Student: The target is an SMI1/KNR4 family protein from Pseudomonas.

Target sequence: MSTLAMIRQQCLLLNGARAVEPGFLDEVQSHLGLELADDFREAAEFFDGSGIYVLPLHAIGWAPAPNVLDETRRLRERAGLARQFLVLAQPPASLIVMDCSGGGGRVIWCDDVDVCRLGREALLTAPDSWPTYTAFLEYLISEEQQDRVDLPDDKA

Starting minibinder: MSEEEIEELALKAFKELARIIHEELGRPITREDFREIRAEFFNEFKKQFPLSPFKIVKAMLEAVRQVNRENR

Predicted starting complex, target first:
Amino acid sequence: MSTLAMIRQQCLLLNGARAVEPGFLDEVQSHLGLELADDFREAAEFFDGSGIYVLPLHAIGWAPAPNVLDETRRLRERAGLARQFLVLAQPPASLIVMDCSGGGGRVIWCDDVDVCRLGREALLTAPDSWPTYTAFLEYLISEEQQDRVDLPDDKA
Amino acid sequence: MSEEEIEELALKAFKELARIIHEELGRPITREDFREIRAEFFNEFKKQFPLSPFKIVKAMLEAVRQVNRENR
């Protein structure tokens, strides 16, 4: 069983699988000029960014802000984010992006002082990264599973 | 000071905060409580500890996990 197939099963157990709405990824590619990684597209069949409590992600869909399309546009306009990046989340004082150059899917978590430097010049602070979107999801799902053991759900 | 030593000091500081919060709540710290703690205290701790945002969040989360385990 592939790593993504395992992640799909884990998403089912955590929150139920929630696919990205049809047409949204095509809109992201068209409006942002990005080529989305194969594994990101495959994960979108069961994961729309929802259900991760300890690290809230932007929605992968037309949901009201924050969503990956609108926030990527905003950071391009307001912060000089280079055009190869899709914004996945904005934790406090930081930014998580996927590098879509060459159809890749490297995920980078950097300090927000480096937003305008990403992809253009050396960063002022050392980032954390995952070589693929799949590796990033594996990390997130593993942490969410551990958190459900150690941190009770308010709604349970 | 090495990054590992800084991480250990950060974890210790976050546990002190988490213990105070746990005592005030009188119950285990929940996932929603953690999101509020992170929102309120992240920037202060980022100023105190020269660690990446990822490592700060990781230490804050581990501190809360450990405090809940200690009080189980």
């Amino acid at each position: 069983m592939s790593t993504l197939a395992m992640i799909r099963q884990q998403c089912l157990l955590l929150n139920g699988a929630r696919a990205v709405e049809p047409g949204f990824l095509d809109e992201v590619q068209s409006h942002l000029g990005l080529e989305l990684a194969d594994d990101f597209r495959e994960a979108a069949e069961f994961f729309d960014g929802s259900g991760i409590y300890v690290l809230p992600l932007h929605a992968i869909g037309w949901a009201p802000a924050p969503n990956v399309l609108d926030e990527t546009r905003r950071l391009r306009e307001r912060a000089g984010l280079a055009r190869q990046f899709l914004v996945l989340a904005q934790p406090p004082a930081s930014l998580i992006v996927m590098d879509c150059s060459g159809g890749g899917g490297r995920v980078i978590w950097c300090d927000d002082v480096d937003v305008c430097r990403l992809g253009r010049e050396a960063l002022l602070t050392a980032p954390d990264s995952w070589p693929t979107y799949t590796a990033f999801l594996e990390y997130l799902i593993s942490e969410e599973q551990q958190d459900r053991v150690d941190l009770p759900d308010d709604k349970a | 000071m090495s990054e590992e030593e800084i991480e250990e000091l950060a974890l210790k500081a976050f546990k002190e905060l988490a213990r105070i919060i746990h005592e005030e709540l009188g119950r285990p710290i929940t996932r929603e409580d953690f999101r509020e703690i992170r929102a309120e205290f992240f920037n202060e701790f980022k100023k105190q500890f020269p660690l990446s945002p990822f490592k700060i969040v990781k230490a804050m989360l581990e501190a809360v996990r450990q405090v809940n385990r200690e009080n189980r």

All structures and binding changes here are computed predictions, not laboratory measurements.

What does Arg69His do in the binder's third helix?

Tutor: It is predicted to be very damaging. Arg69 forms a salt bridge with target Asp150, which a shorter, mostly neutral histidine would probably not sustain. The mutant cannot be placed reliably on the target, so that remains an inference.

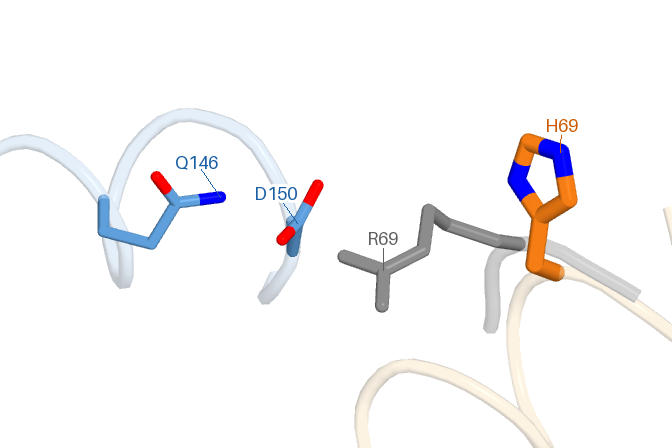
Arg69His beside target Gln146 and Asp150, with the old side chain gray, the new one orange and target residues blue. In every panel, a dashed line is a polar contact in that particular model; the text counts only contacts that most of the models share.

Student: What about Lys46Asp, in the second helix?

Tutor: Predicted binding is greatly reduced. Lys46 pairs with target Asp111, so reversing its charge likely turns attraction into repulsion. No dependable binding arrangement emerges.

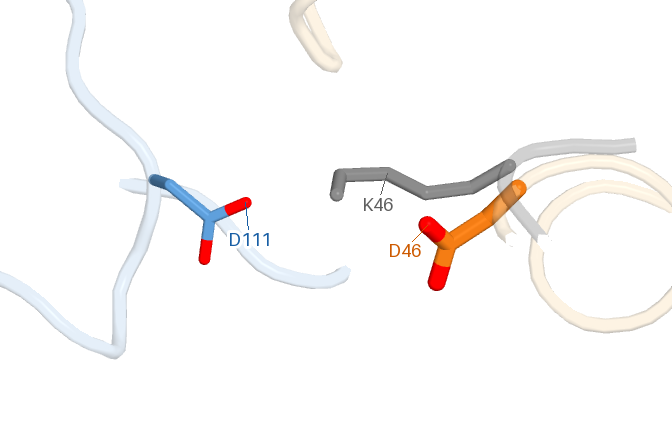
Lys46Asp, overlaid on the earlier design's pose, near target Asp111.

Student: And Arg72Val, at the binder's C-terminus?

Tutor: This too is predicted to be very damaging. Valine cannot reproduce the salt bridge from Arg72 to target Asp150. That may be the cause, though the mutant's placement is too uncertain to read its contacts.

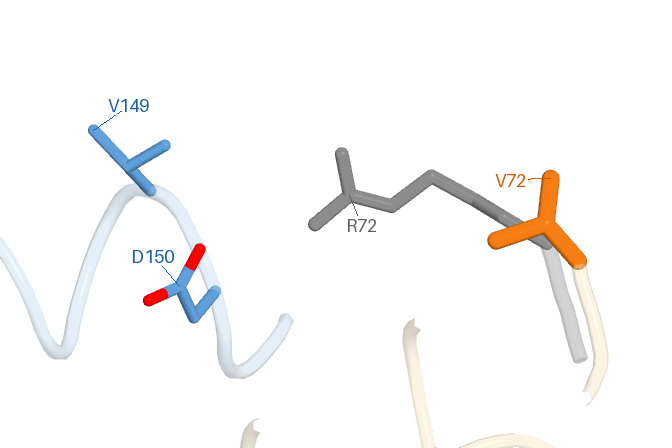
Arg72Val with target Val149 and Asp150.

Student: How does Arg65Ser fare in the third helix?

Tutor: Predicted binding is sharply reduced, so the starting design remains the incumbent. Arg65 forms salt bridges with target Glu143 and Asp147, hydrogen-bonds to the Glu143 backbone and lies against Gln146 and Asp150. The mutant's position is unresolved, but serine presumably lacks the reach and charge for this acidic patch.

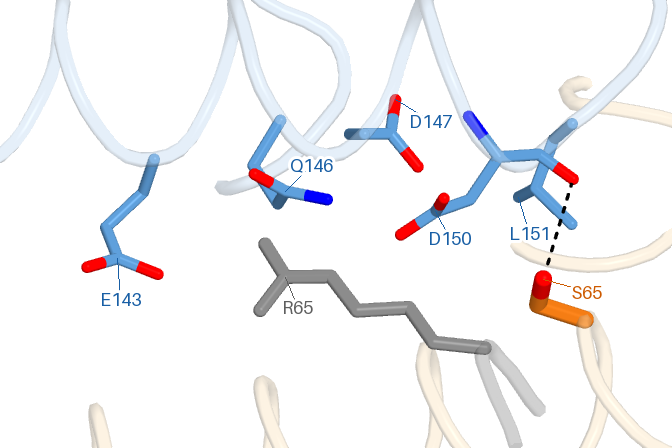
Arg65Ser among target Glu143, Gln146, Asp147 and Asp150.

Student: What happens with Phe42Met, in the second helix?

Tutor: Predicted binding is greatly improved, and this mutant becomes the incumbent. Methionine rests on target Pro92 and Ala93, just as phenylalanine does. Elsewhere, binder Phe34 and Leu61 now reach target Leu151, and binder Lys46 meets target Ala93, although packing on target Tyr53 and Ser94 is lost. A flexible, slimmer side chain may let the helices settle better than a rigid ring does.

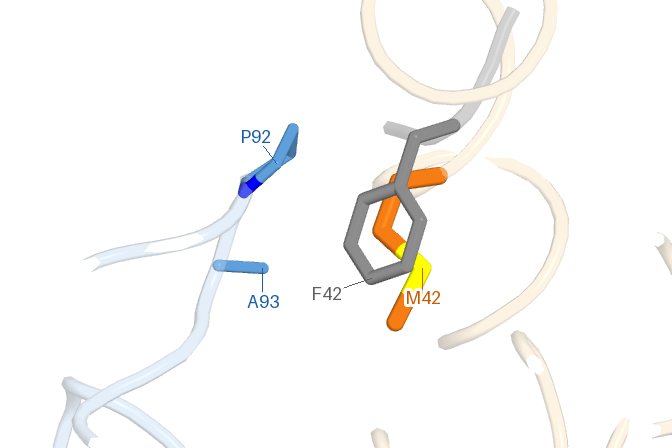
Phe42Met beside target Pro92 and Ala93.

Student: And Arg38Met, a turn earlier in that helix?

Tutor: It is predicted to be advantageous, and joins Met42 in the incumbent. Arg38 hydrogen-bonds to the backbone of target Val54 and leans on target Pro92, whereas methionine only grazes that proline. The benefit may be indirect: binder Lys46 gains a hydrogen bond to the target's Ala93 backbone, and binder Pro53 recovers contact with target Ser94.

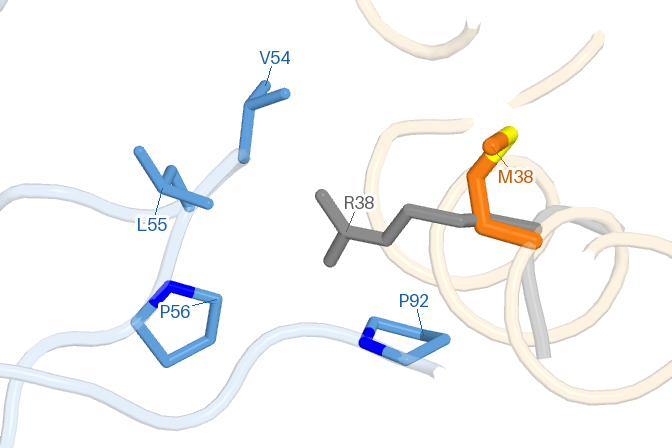
Arg38Met near target Val54, Pro56 and Pro92.

Student: What does the reversal, Met42Phe, do in this setting?

Tutor: Predicted binding is reduced. Met42 now touches just target Pro92, and the ring covers Ala93 as well. However, binder Lys46 loses its hold on Ala93 and its salt bridge to target Asp112, suggesting that the ring competes with the lysine for room.

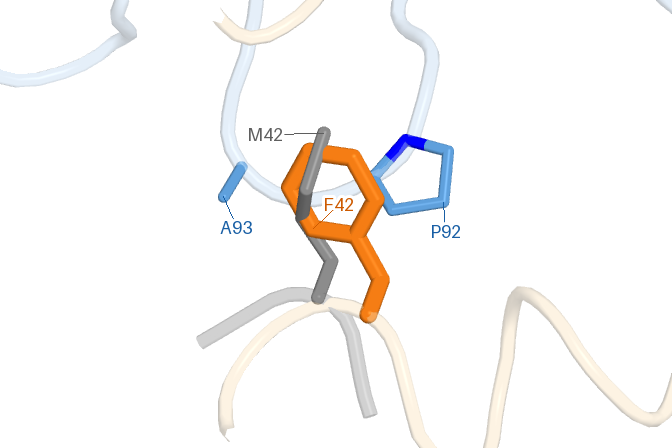
Met42Phe with target Pro92 and Ala93.

Student: And Met42Gly?

Tutor: That is predicted to be very damaging. Glycine hardly reaches target Pro92, and the salt bridge from binder Lys55 to target Asp128 disappears. Removing the side chain probably costs useful packing, and glycine can also destabilize a helix.

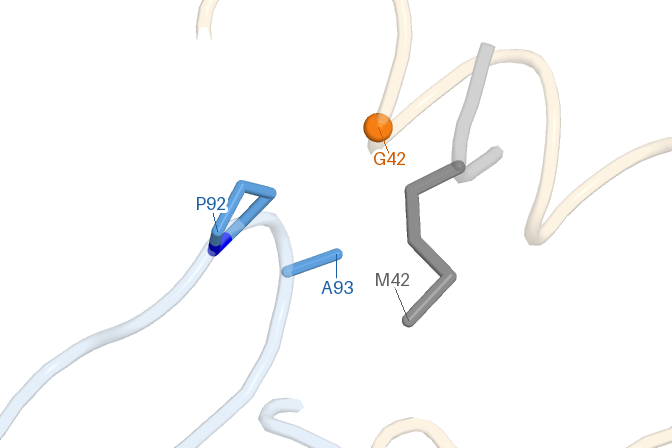
Met42Gly beside target Pro92 and Ala93.

Student: How about Leu61Trp, in the third helix?

Tutor: Predicted binding is greatly reduced. Leucine fits among target Val54, Asp147 and Leu151, while tryptophan keeps only Leu151. Binder Thr30 also loses its packing on target Pro152, and binder Arg31 its backbone hydrogen bond to that residue. The large ring seems to fit poorly and disturb the hold on the adjoining target loop.

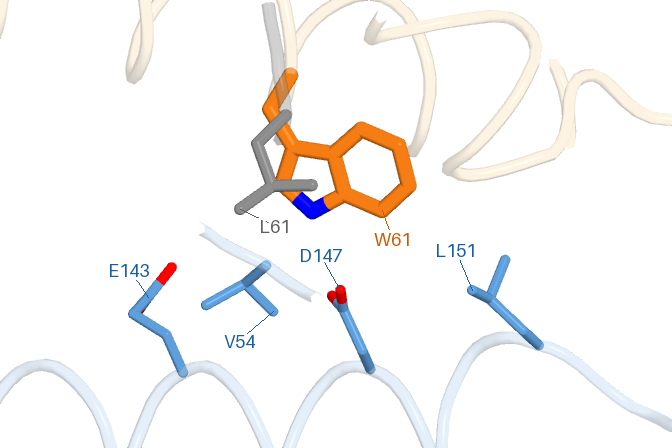
Leu61Trp among target Val54, Asp147 and Leu151.

Student: What comes of Glu32Tyr, early in the second helix?

Tutor: It is predicted to be tolerated, and the incumbent stays. Glu32 lies against target Asp154, close to a like charge; tyrosine contacts target Tyr53 instead. Relieving that possible repulsion brings no clear net gain.

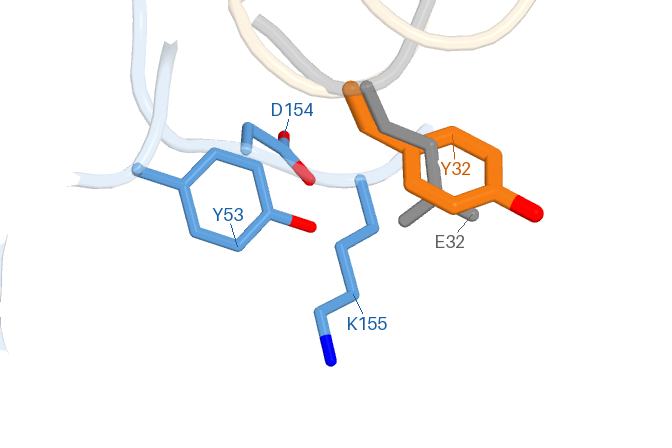
Glu32Tyr near target Tyr53 and Asp154.

Student: And Phe54Val, in the binder's third helix?

Tutor: The mutation is predicted to be very damaging. Valine still touches target Trp109, Asp128, Trp130 and Tyr139, and even adds a backbone hydrogen bond to Asp128. Yet it probably fills this aromatic site less fully than a ring. Salt bridges from binder Lys55 to target Asp128 and from binder Arg65 to target Glu143 also go.

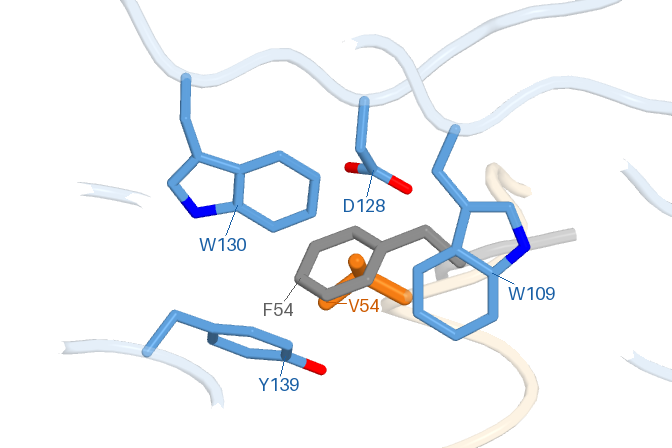
Binder Phe54Val among target Trp109, Asp128, Trp130 and Tyr139.

Student: What about Val64Ser, further along that helix?

Tutor: Predicted binding is essentially unchanged, so Val64 stays. Valine rests against target Leu151, which serine only brushes. This small hydrophobic contact appears dispensable, though a new hydrogen bond from binder Arg65 to the target's Glu143 backbone may compensate.

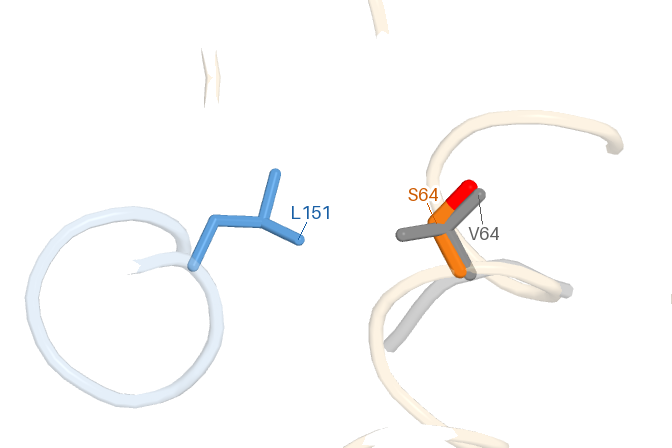
Val64Ser beside target Leu151.

Student: How does Lys46Tyr fare?

Tutor: Predicted binding is strongly reduced. Tyrosine preserves the packing and hydrogen bond at target Ala93 and lies against target Asp111, but the salt bridges to Asp111 and Asp112 vanish. Together with Lys46Asp, this suggests that positive charge is what matters here.

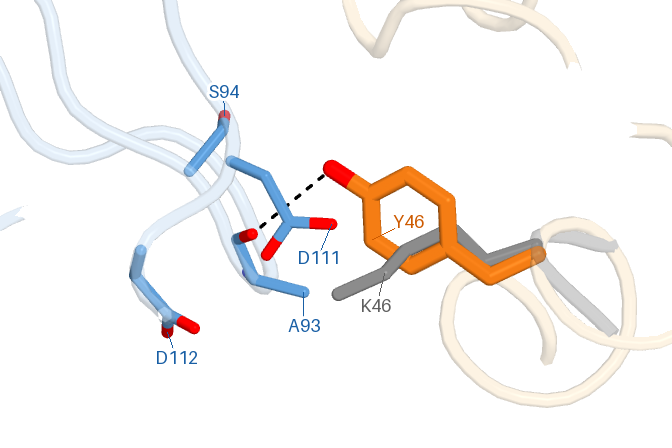
Lys46Tyr with target Ala93, Asp111 and Asp112.

Student: And Thr30Tyr, in the loop before the second helix?

Tutor: It is predicted to be tolerated, without displacing the incumbent. Both side chains lie on target Pro152 and Asp154, so there seems to be room for a ring but little reward for one.

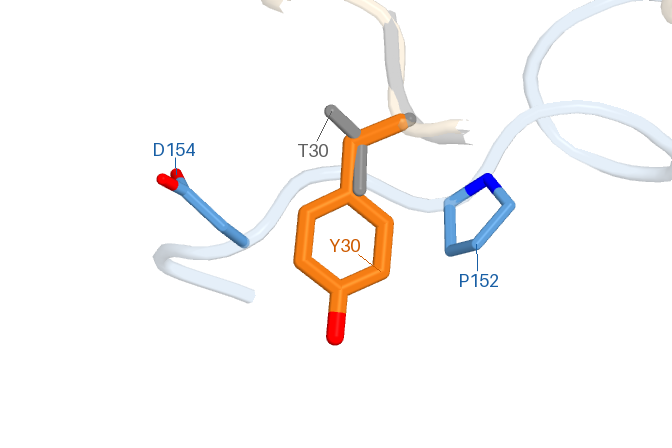
Thr30Tyr beside target Pro152 and Asp154.

Student: What does Arg31Val do at the start of that helix?

Tutor: Predicted binding is about unchanged, and Arg31 is retained. Valine gives up salt bridges to target Glu144 and Asp153, but keeps the packing on target Tyr53 and Val54 and the backbone hydrogen bond with Pro152. It also removes a like charge near target Arg148, which may offset the loss.

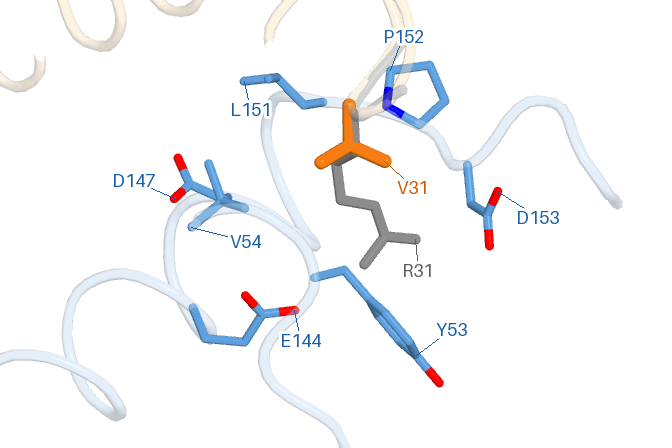
Arg31Val among target Tyr53, Val54, Glu144, Pro152 and Asp153.

Student: What happens with Met42Glu?

Tutor: It is predicted to be damaging. Glutamate still touches target Pro92, but binder Lys46 loses its bonds to the target's Ala93 backbone and Asp112. A negative charge one turn away may divert the lysine, and is probably a poorer partner for a nonpolar proline.

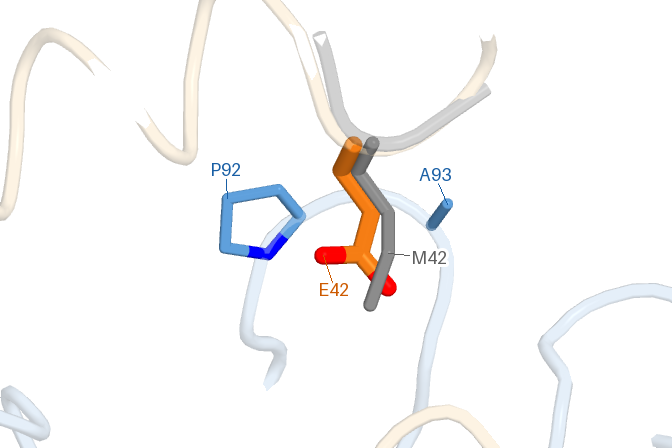
Met42Glu near target Pro92 and Ala93.

Student: And Thr30Val?

Tutor: Predicted binding is effectively unchanged, so Thr30 stays. Valine has a similar shape and keeps the contacts with target Pro152 and Asp154, suggesting that the hydroxyl is unnecessary.

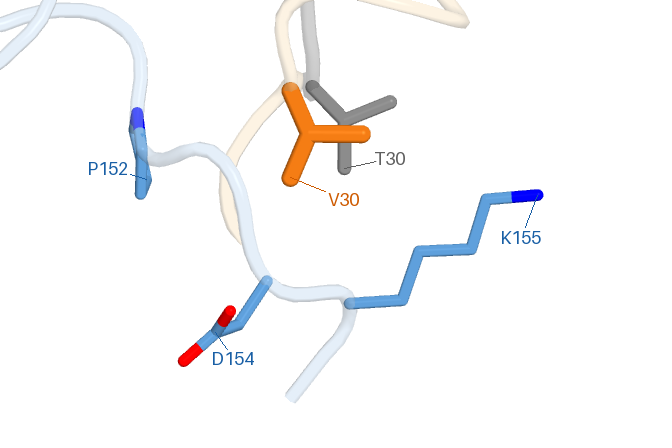
Thr30Val with target Pro152, Asp154 and Lys155.

Student: How about Arg69Lys?

Tutor: This mutation is predicted to be tolerated, but is not kept. Lysine loses the salt bridge and scarcely meets target Asp150, while binder Arg65 picks up a bridge to it. Keeping positive charge nearby may suffice, although Arg69His arises in the starting design, so the two are not directly comparable.

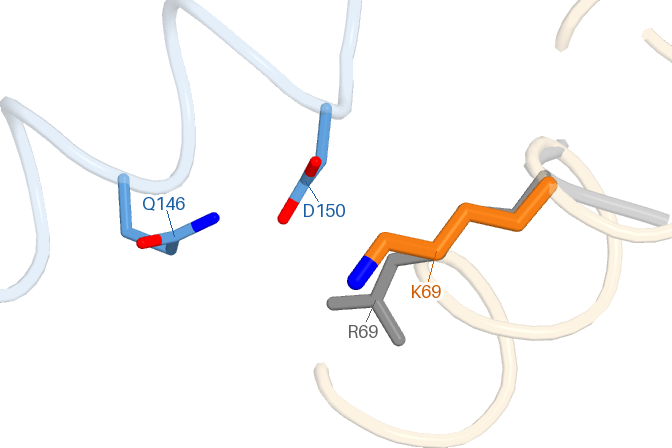
Arg69Lys beside target Gln146 and Asp150.

Student: And Glu32Gln?

Tutor: Predicted binding is much the same, leaving the incumbent in place. Glutamine keeps the contact with target Asp154 without the negative charge. As with tyrosine, the result suggests that this repulsion costs little.

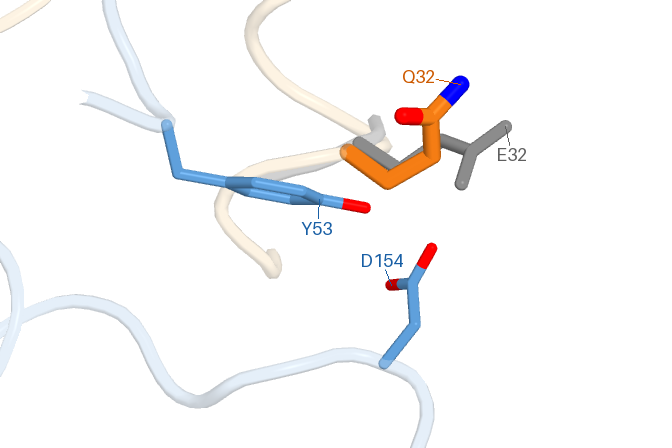
Glu32Gln near target Tyr53 and Asp154.

Student: Which design comes out best overall?

Tutor: The one carrying Phe42Met and Arg38Met. Its predicted binding is greatly improved over the start, and its interface is modelled with confidence.

Final sequence: MSEEEIEELALKAFKELARIIHEELGRPITREDFREIMAEFMNEFKKQFPLSPFKIVKAMLEAVRQVNRENR

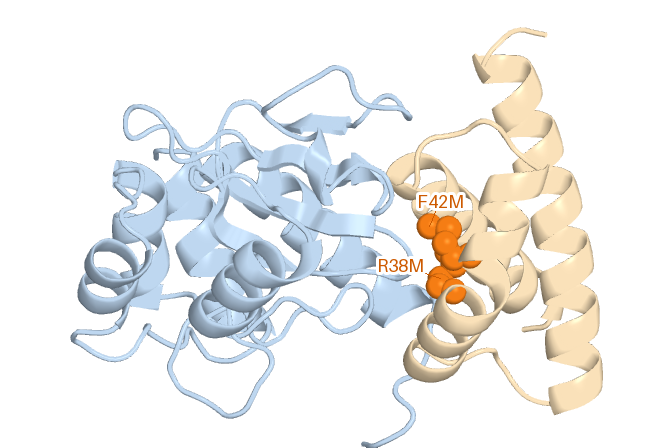
The final complex, with the target pale blue, the binder pale orange and the Arg38Met and Phe42Met side chains as orange spheres.

Student: So what does this target want from a binder?

Tutor: The predictions favor positive side chains facing its acidic patches: binder Lys46 at target Asp111 and Asp112, binder Arg65 at target Glu143 and Asp147, and arginine or lysine at binder position 69 near target Asp150. Binder Arg72 matters in the starting design, though it is not among the final contacts.

They also favor well-fitted nonpolar groups: binder Phe54 against the target's Trp109, Trp130 and Tyr139, binder Leu61 between target Val54 and Leu151, and binder Met42 on target Pro92. Methionine is preferred to arginine at binder position 38, despite little direct contact.

Binder positions 30, 31, 32 and 64 accept the substitutions tried. The changes to avoid are losing positive charge at 46, 65 or 69, shrinking 54, enlarging 61, and putting phenylalanine, glutamate or glycine at 42.